# Mutations in a minibinder against a WapI family immunity protein

The target was a WapI family immunity protein from Pseudomonadota.

Target sequence: MPSFSLGSSETEKVAVTVRNYERAATGDYHDDNWLSVRVEVSAGAFSGKFDAAFLTEDFVGFREQLGALYDSLKGEANFATLEEQLSIRVVGDGRGGLTVTGEAIDQPSIGNKLAFAFAFDQTSLAPVLRELDEITSSFPIRGA

Starting binder sequence: MSREELEREADEITEEFAGDDPEAAEALSRVLRSMIENGSFPARDLLFVLRRISDKRAVELLKRLLEFFSQIPMKERSREYLEGMLERRERRQ

Co-folded model of the target and the binder:
């Protein structure tokens, strides 16, 4: 099961593992692009794990933004989910330092929230880009 | 528009489109409540409702939800996703 992770240590990490499409293809774009995922967050003394569903397009968009950030060292990349259960913001300082901030909510709308923040090194983005490439090639957008 | 007026309209929509289906009514109620409270909605609950009604009624519901959503502060991505569902269903006719 492919996953991507952004982390500087065992206690500062966010990871998303993709299990499968939620539904067999129906030919409907809006039904066919939900992925069953597992989210894991470690934020110092706090940690959490939960199941969620994210769109194929969320991974594609994040890969594009993170690749642009990797190439330029400047700007930001966002992983933001339609039902708002996970947001990750990666901001470059222009010198190879990155800041990762985000929030995870364990159930849509009514869940517990975990906010996290940690530093990350631009040279560590290459593995993340490869992990996102594996996700998007294994689970392409369907019904387009 | 007042919160109470929005809630009455939400109850009317729920009754009209899902009044005889308790599971769909509960899901649609969650969608409408989230629109009012958050300016977004649980898309998988809406898709669940759309799968339980005819294609004609689904188009009618989506049009009604877009009108409802236009009366409140809304997140652009949520509106665009809702518009996309309507567009694709109209093209399938």

Binding was never measured, and every structure and outcome described here is a computational prediction.

1. The first variant combined L47H, D55N, I72L and R88E. In the starting binder, Leu47 on helix 3 lay against target His30 and Trp34, and Arg88 on helix 5 against target Tyr29 and His30; Asp55 and Ile72 had no lasting contact with the target. The set was predicted to be helpful and became the reference. His47 hydrogen-bonded to the backbone of target His30 and rested against Asp31. Glu88 bonded to the backbone of target Tyr29 and His30 and to the His30 side chain. It also sat near the like charge of target Asp28, which gained a salt bridge to binder Arg89. Polar pairing with this stretch probably explained the gain, though no mutation could be credited alone.

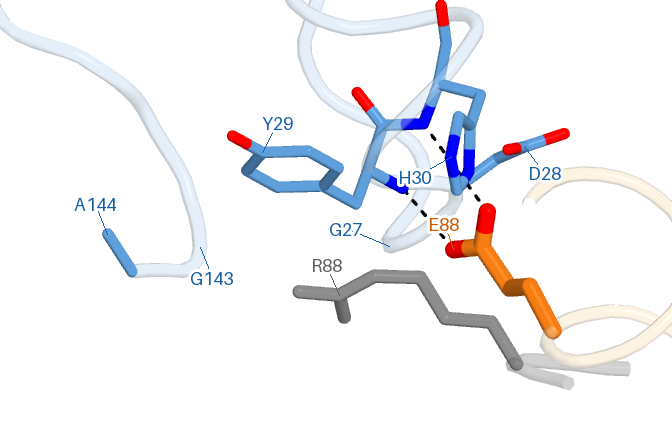
R88E, with the old side chain in gray, the new one in orange, and target residues including Asp28, Tyr29 and His30 in blue. Throughout, dashed lines are the polar contacts of just the one model drawn; the description keeps to bonds found in a majority of the models.

2. F68L changed a helix 4 residue that made no consistent contact with the target. It was predicted to be harmless but brought no gain, so the reference stood. Leu68 also stayed out of the interface, presumably why the swap mattered little.

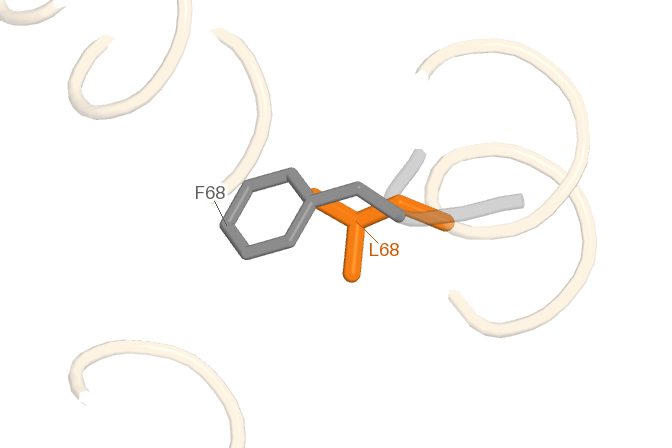
F68L, with no target residue near enough to be drawn.

3. E88I replaced the glutamate that hydrogen-bonded to target Tyr29 and His30. This was computed to be strongly unfavorable, and Glu88 was kept. Ile88 only grazed target Asp28 and His30. A hydrocarbon side chain cannot form hydrogen bonds, and their loss apparently outweighed any relief from repulsion by Asp28.

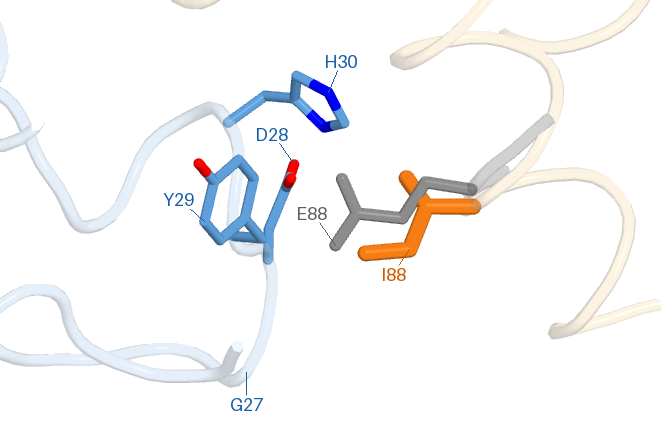
E88I beside target Gly27, Asp28, Tyr29 and His30.

4. Binder Met85, on helix 5, leaned on target His30. The mutation M85T was predicted to diminish binding sharply and was dropped. Thr85 hardly reached the histidine, binder His47 lost its bond to that residue's backbone, and binder Glu88 no longer nestled against it. The long methionine seemed to support the whole arrangement around target His30.

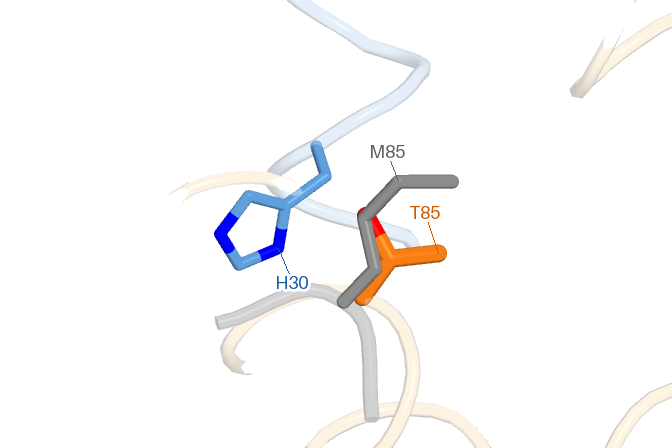
M85T next to target His30.

5. Next came N38E, R51H, K75R and R92K. On the binder, Asn38 in helix 2 brushed target Ser109, while Arg51 in helix 3, Lys75 in a loop and Arg92 in helix 5 formed salt bridges with target Asp31, Glu84 and Asp28, respectively. The combination was predicted to be very harmful and was not kept. Glu38 remained peripheral, and Arg75 and Lys92 preserved their bridges. His51 hydrogen-bonded to target Arg23 and Asp31 without an ion pair, and binder Arg89 lost its bridge to target Asp28. Weaker charge pairing was a plausible cause, but the mutations were not separated.

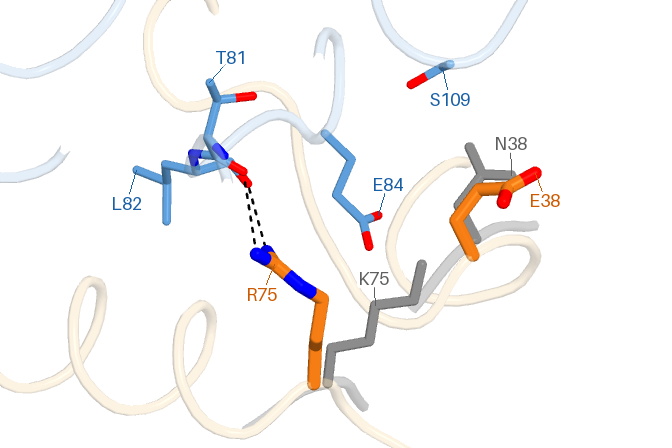
K75R and N38E with target Thr81, Leu82, Glu84 and Ser109.

6. A43S, R44G, R77H and M85I were made together. On helix 3, Ala43 and Arg44 touched target Trp34 and bonded through their backbone to Glu83, and Arg44 paired with target Glu22 and Glu83. On helix 5, Arg77 paired with target Glu57 and Asp58, and Met85 met target His30. Computed to be highly unfavorable, the variant was discarded. It could not be placed reliably on the target, so no new contacts could be read. Removing both arginines from an acidic surface may have contributed.

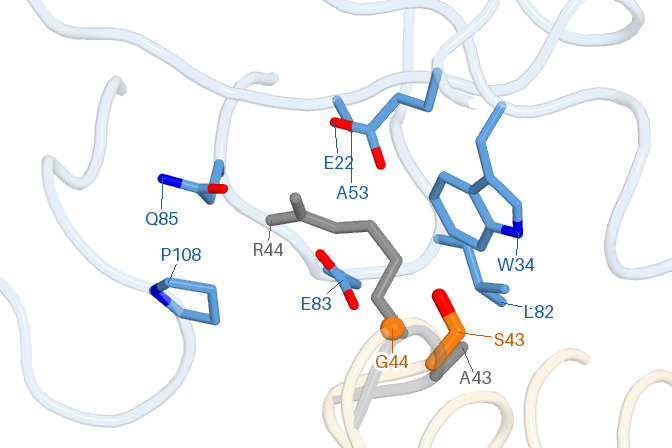
R44G and A43S, with the variant laid onto the earlier design's pose, near target Glu22, Trp34, Ala53 and Glu83.

7. S78A altered a helix 5 serine with no persistent target contact. It was predicted to boost binding, and this variant became the reference. Ala78 made only glancing contact with target Leu82. Binder Ser40 exchanged a hydrogen bond to target Glu84 for contact with Ser109, and binder Arg44 settled against target Glu83. Alanine favors helices and may have suited the nearby leucine, but the contacts did not clearly explain the gain.

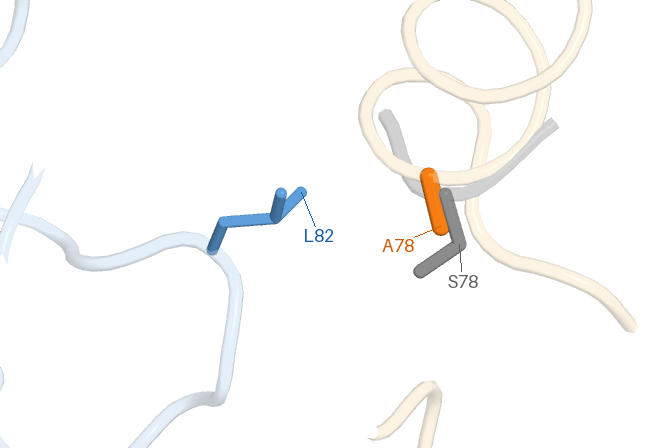
S78A beside target Leu82.

8. N38S shortened the helix 2 asparagine that skimmed target Ser109. The computed effect was neutral, leaving the reference unchanged. Ser38 touched the same residue just as lightly, suggesting that this position contributed little.

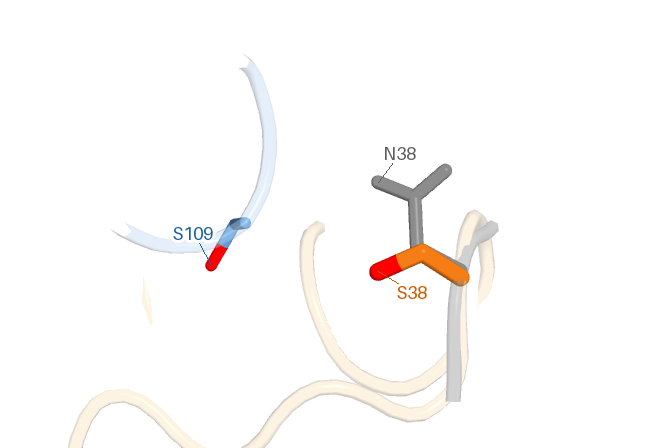
N38S near target Ser109.

9. This variant carried S34A, H47F, Q71R and R77Q. Binder Ser34, on helix 2, hydrogen-bonded to target Ser109, and binder His47 to the backbone of target His30. Binder Arg77 bridged to target Glu57 and Asp58, whereas binder Gln71 had no regular partner. The set was predicted to diminish binding greatly and was rejected. The binder shifted, Ala34 lost the hydrogen bond, and Phe47 lay against target Arg23, Asp31 and Trp34, away from His30. Gln77 offered a hydrogen bond to target Glu57 in place of the salt bridges. Losing several polar anchors at once probably let the binder slip.

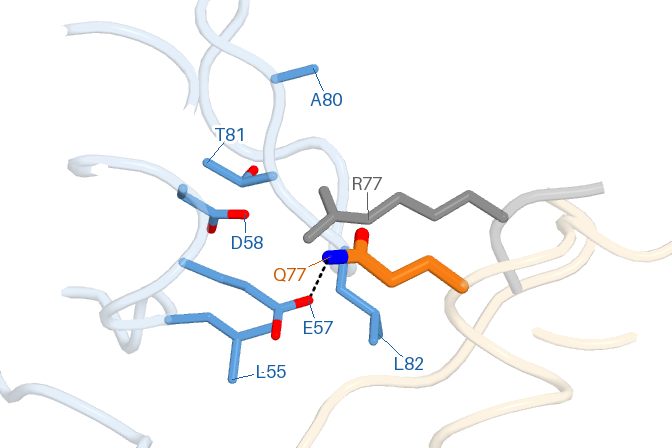
R77Q with target Glu57, Asp58, Ala80 and Leu82.

10. E88I was made again, now alongside Ala78, removing the glutamate bonded to target Tyr29 and His30. It was again predicted to be very harmful and was not adopted. Ile88 did rest against target His30 this time, but the hydrogen bonds were gone and the binder moved. Nonpolar contact appeared to be a poor substitute here.

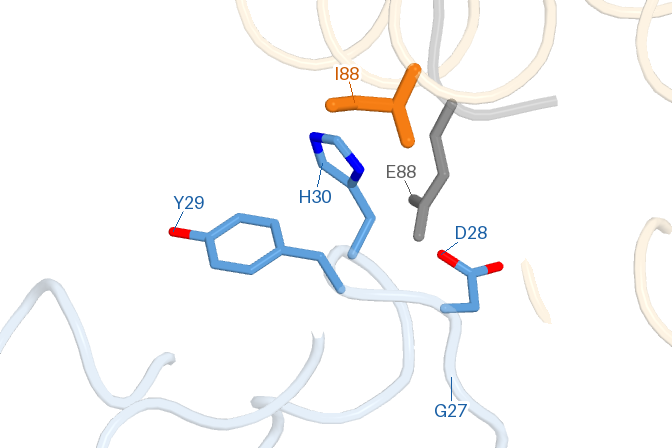
E88I near target Asp28, Tyr29 and His30.

11. Y81N replaced a helix 5 tyrosine that lay among target His30, Leu55 and Leu82 and hydrogen-bonded to Trp34 and the His30 backbone. The mutation was computed to be severely unfavorable, so Tyr81 stayed. No dependable binding mode emerged. Asparagine was probably too small to fill the ring's space or reach the same polar partners.

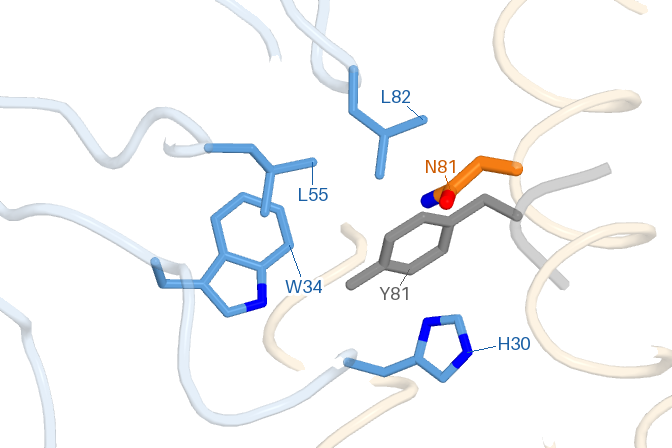
Y81N among target His30, Trp34, Leu55 and Leu82.

12. S34K, R44Y, R51E and R77N changed the serine bonded to target Ser109 and the arginines paired with target Glu22, Glu83, Asp31, Glu57 and Asp58. Predicted binding was greatly diminished, and the reference was retained. The binder's placement was too uncertain to assign contacts. Stripping away these arginines and putting an acid near target Asp31 likely spoiled the charge match.

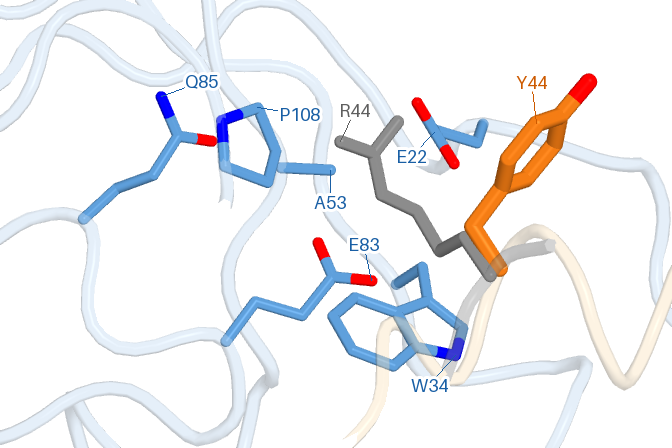
R44Y, with the variant laid onto the earlier design's pose, beside target Glu22, Trp34, Ala53 and Glu83.

13. D20G, at a binder loop position with no stable target contact, was combined with S34A, H47F and R77Q, at positions that engaged target Ser109, His30, and Glu57 with Asp58, respectively. This variant was computed to be strongly unfavorable and was set aside. As in variant 9, the binder shifted, Phe47 left target His30, and Gln77 formed no salt bridge. Binder Phe41 and Pro42 newly met target Leu82 and Pro108, evidently without compensating. The repeat pointed to the three shared mutations, though to none individually.

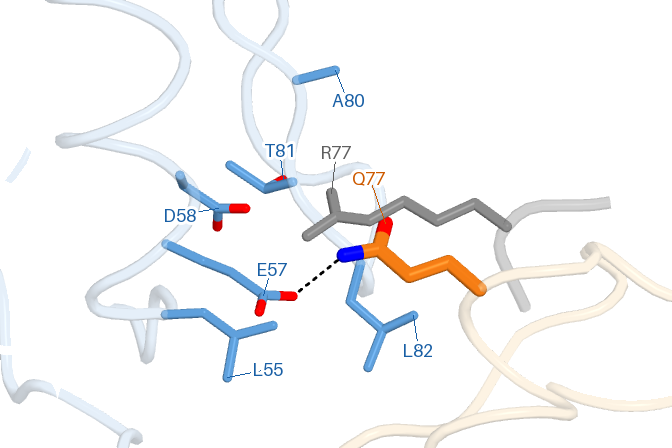
R77Q near target Leu55, Glu57, Asp58 and Leu82.

14. S40A, H47Y, K75D and M85A came together. Binder Ser40, in a loop, touched target Ser109, binder Lys75 paired with target Glu84, and binder His47 and Met85 both met target His30. The mutations were predicted to be very harmful as a group, and none was kept. Ala40 preserved its contact, but Tyr47 lacked the histidine's hydrogen bond, Asp75 faced the like charge of target Glu84, and Ala85 scarcely reached target His30. Binder Glu88 also loosened its hold on that histidine, echoing M85T. Repulsion and a poorer fit around target His30 may both have mattered.

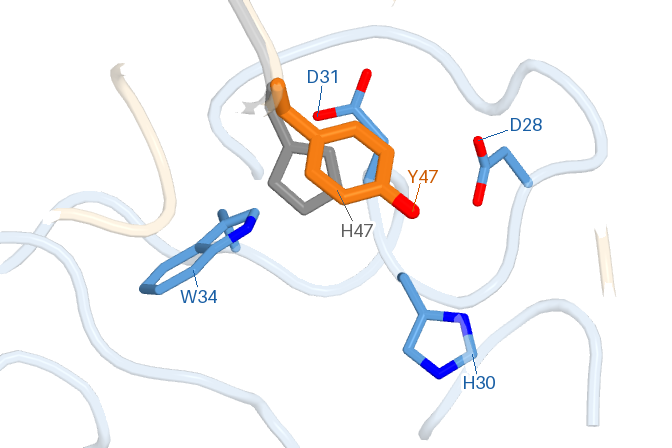
H47Y with target Asp28, His30, Asp31 and Trp34.

15. R44W exchanged the arginine that bridged target Glu22 and Glu83 while lying against Trp34 and Ala53. It was predicted to diminish binding steeply, and Arg44 remained. Trp44 contacted target Glu22, Arg23, Trp34 and Ala53 and kept the backbone bond to Glu83, but the salt bridges vanished, as did that between binder Arg51 and target Asp31. Aromatic bulk seemingly could not replace the charge.

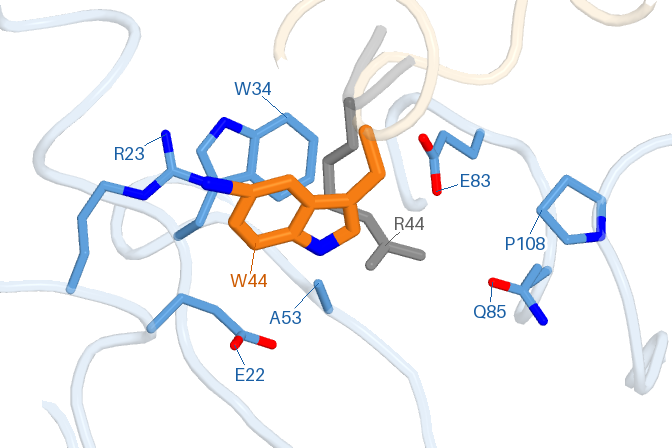
R44W among target Glu22, Arg23, Trp34, Ala53 and Glu83.

16. A43L enlarged the helix 3 alanine that sat against target Trp34 and bonded through its backbone to Glu83. The result was computed to be highly unfavorable, and the reference held. Leu43 added contact with target Leu82 and Glu83, but binder Arg44 came off target Trp34, and binder Ser34 lost its bond to target Ser109, although binder Ser40 gained one. The larger side chain may have wedged its neighbors out of position.

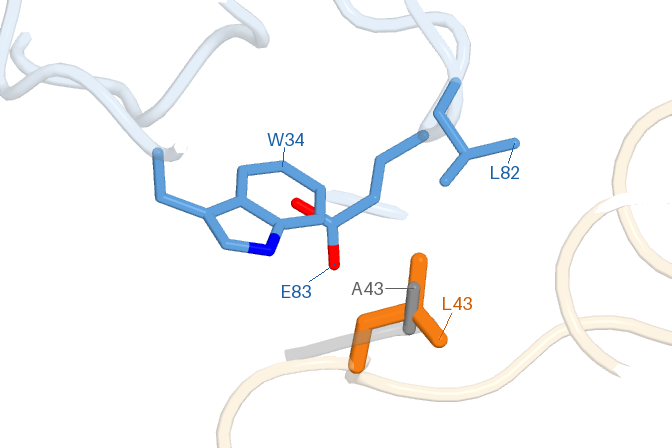
A43L beside target Trp34, Leu82 and Glu83.

The best design overall was variant 7, carrying L47H, D55N, I72L, S78A and R88E. It was predicted to bind better than the starting design, with a confidently modelled interface.

Final binder sequence: MSREELEREADEITEEFAGDDPEAAEALSRVLRSMIENGSFPARDLHFVLRRISNKRAVELLKRLLEFFSQLPMKERAREYLEGMLEERERRQ

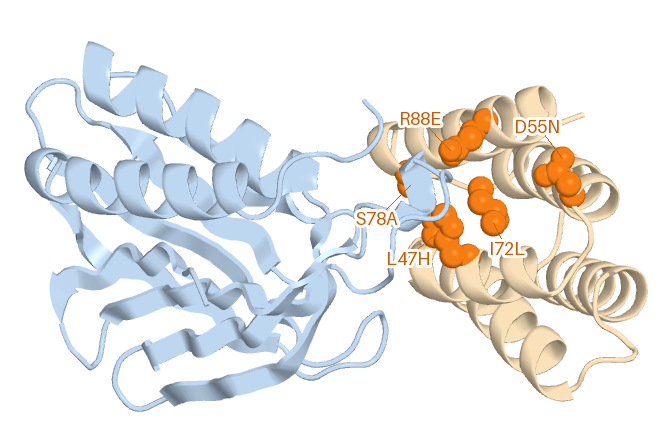
The whole final complex, with the target in pale blue, the binder in pale orange, and side chains that differ from the start as orange spheres.

The predictions favored a binder that surrounds target His30 and bonds to the backbone there: histidine at binder position 47, tyrosine at 81, a long methionine at 85 and glutamate at 88. They also favored positive charge facing the target's acids, with Arg44 at target Glu22 and Glu83, Arg51 at target Asp31, Lys75 at target Glu84, Arg77 at target Glu57 and Asp58, and Arg89 and Arg92 at target Asp28. Of these basic residues, only Arg44 was tested alone. Alanine suited binder positions 43 and 78, while 38 and 68 each tolerated a modest swap. The predictions argued against added bulk at 43, shorter side chains at 81 or 85, and trading the charged partners at 44 or 88 for hydrophobic ones. Phenylalanine or tyrosine at 47 also looked unfavorable, though only in combination with other mutations.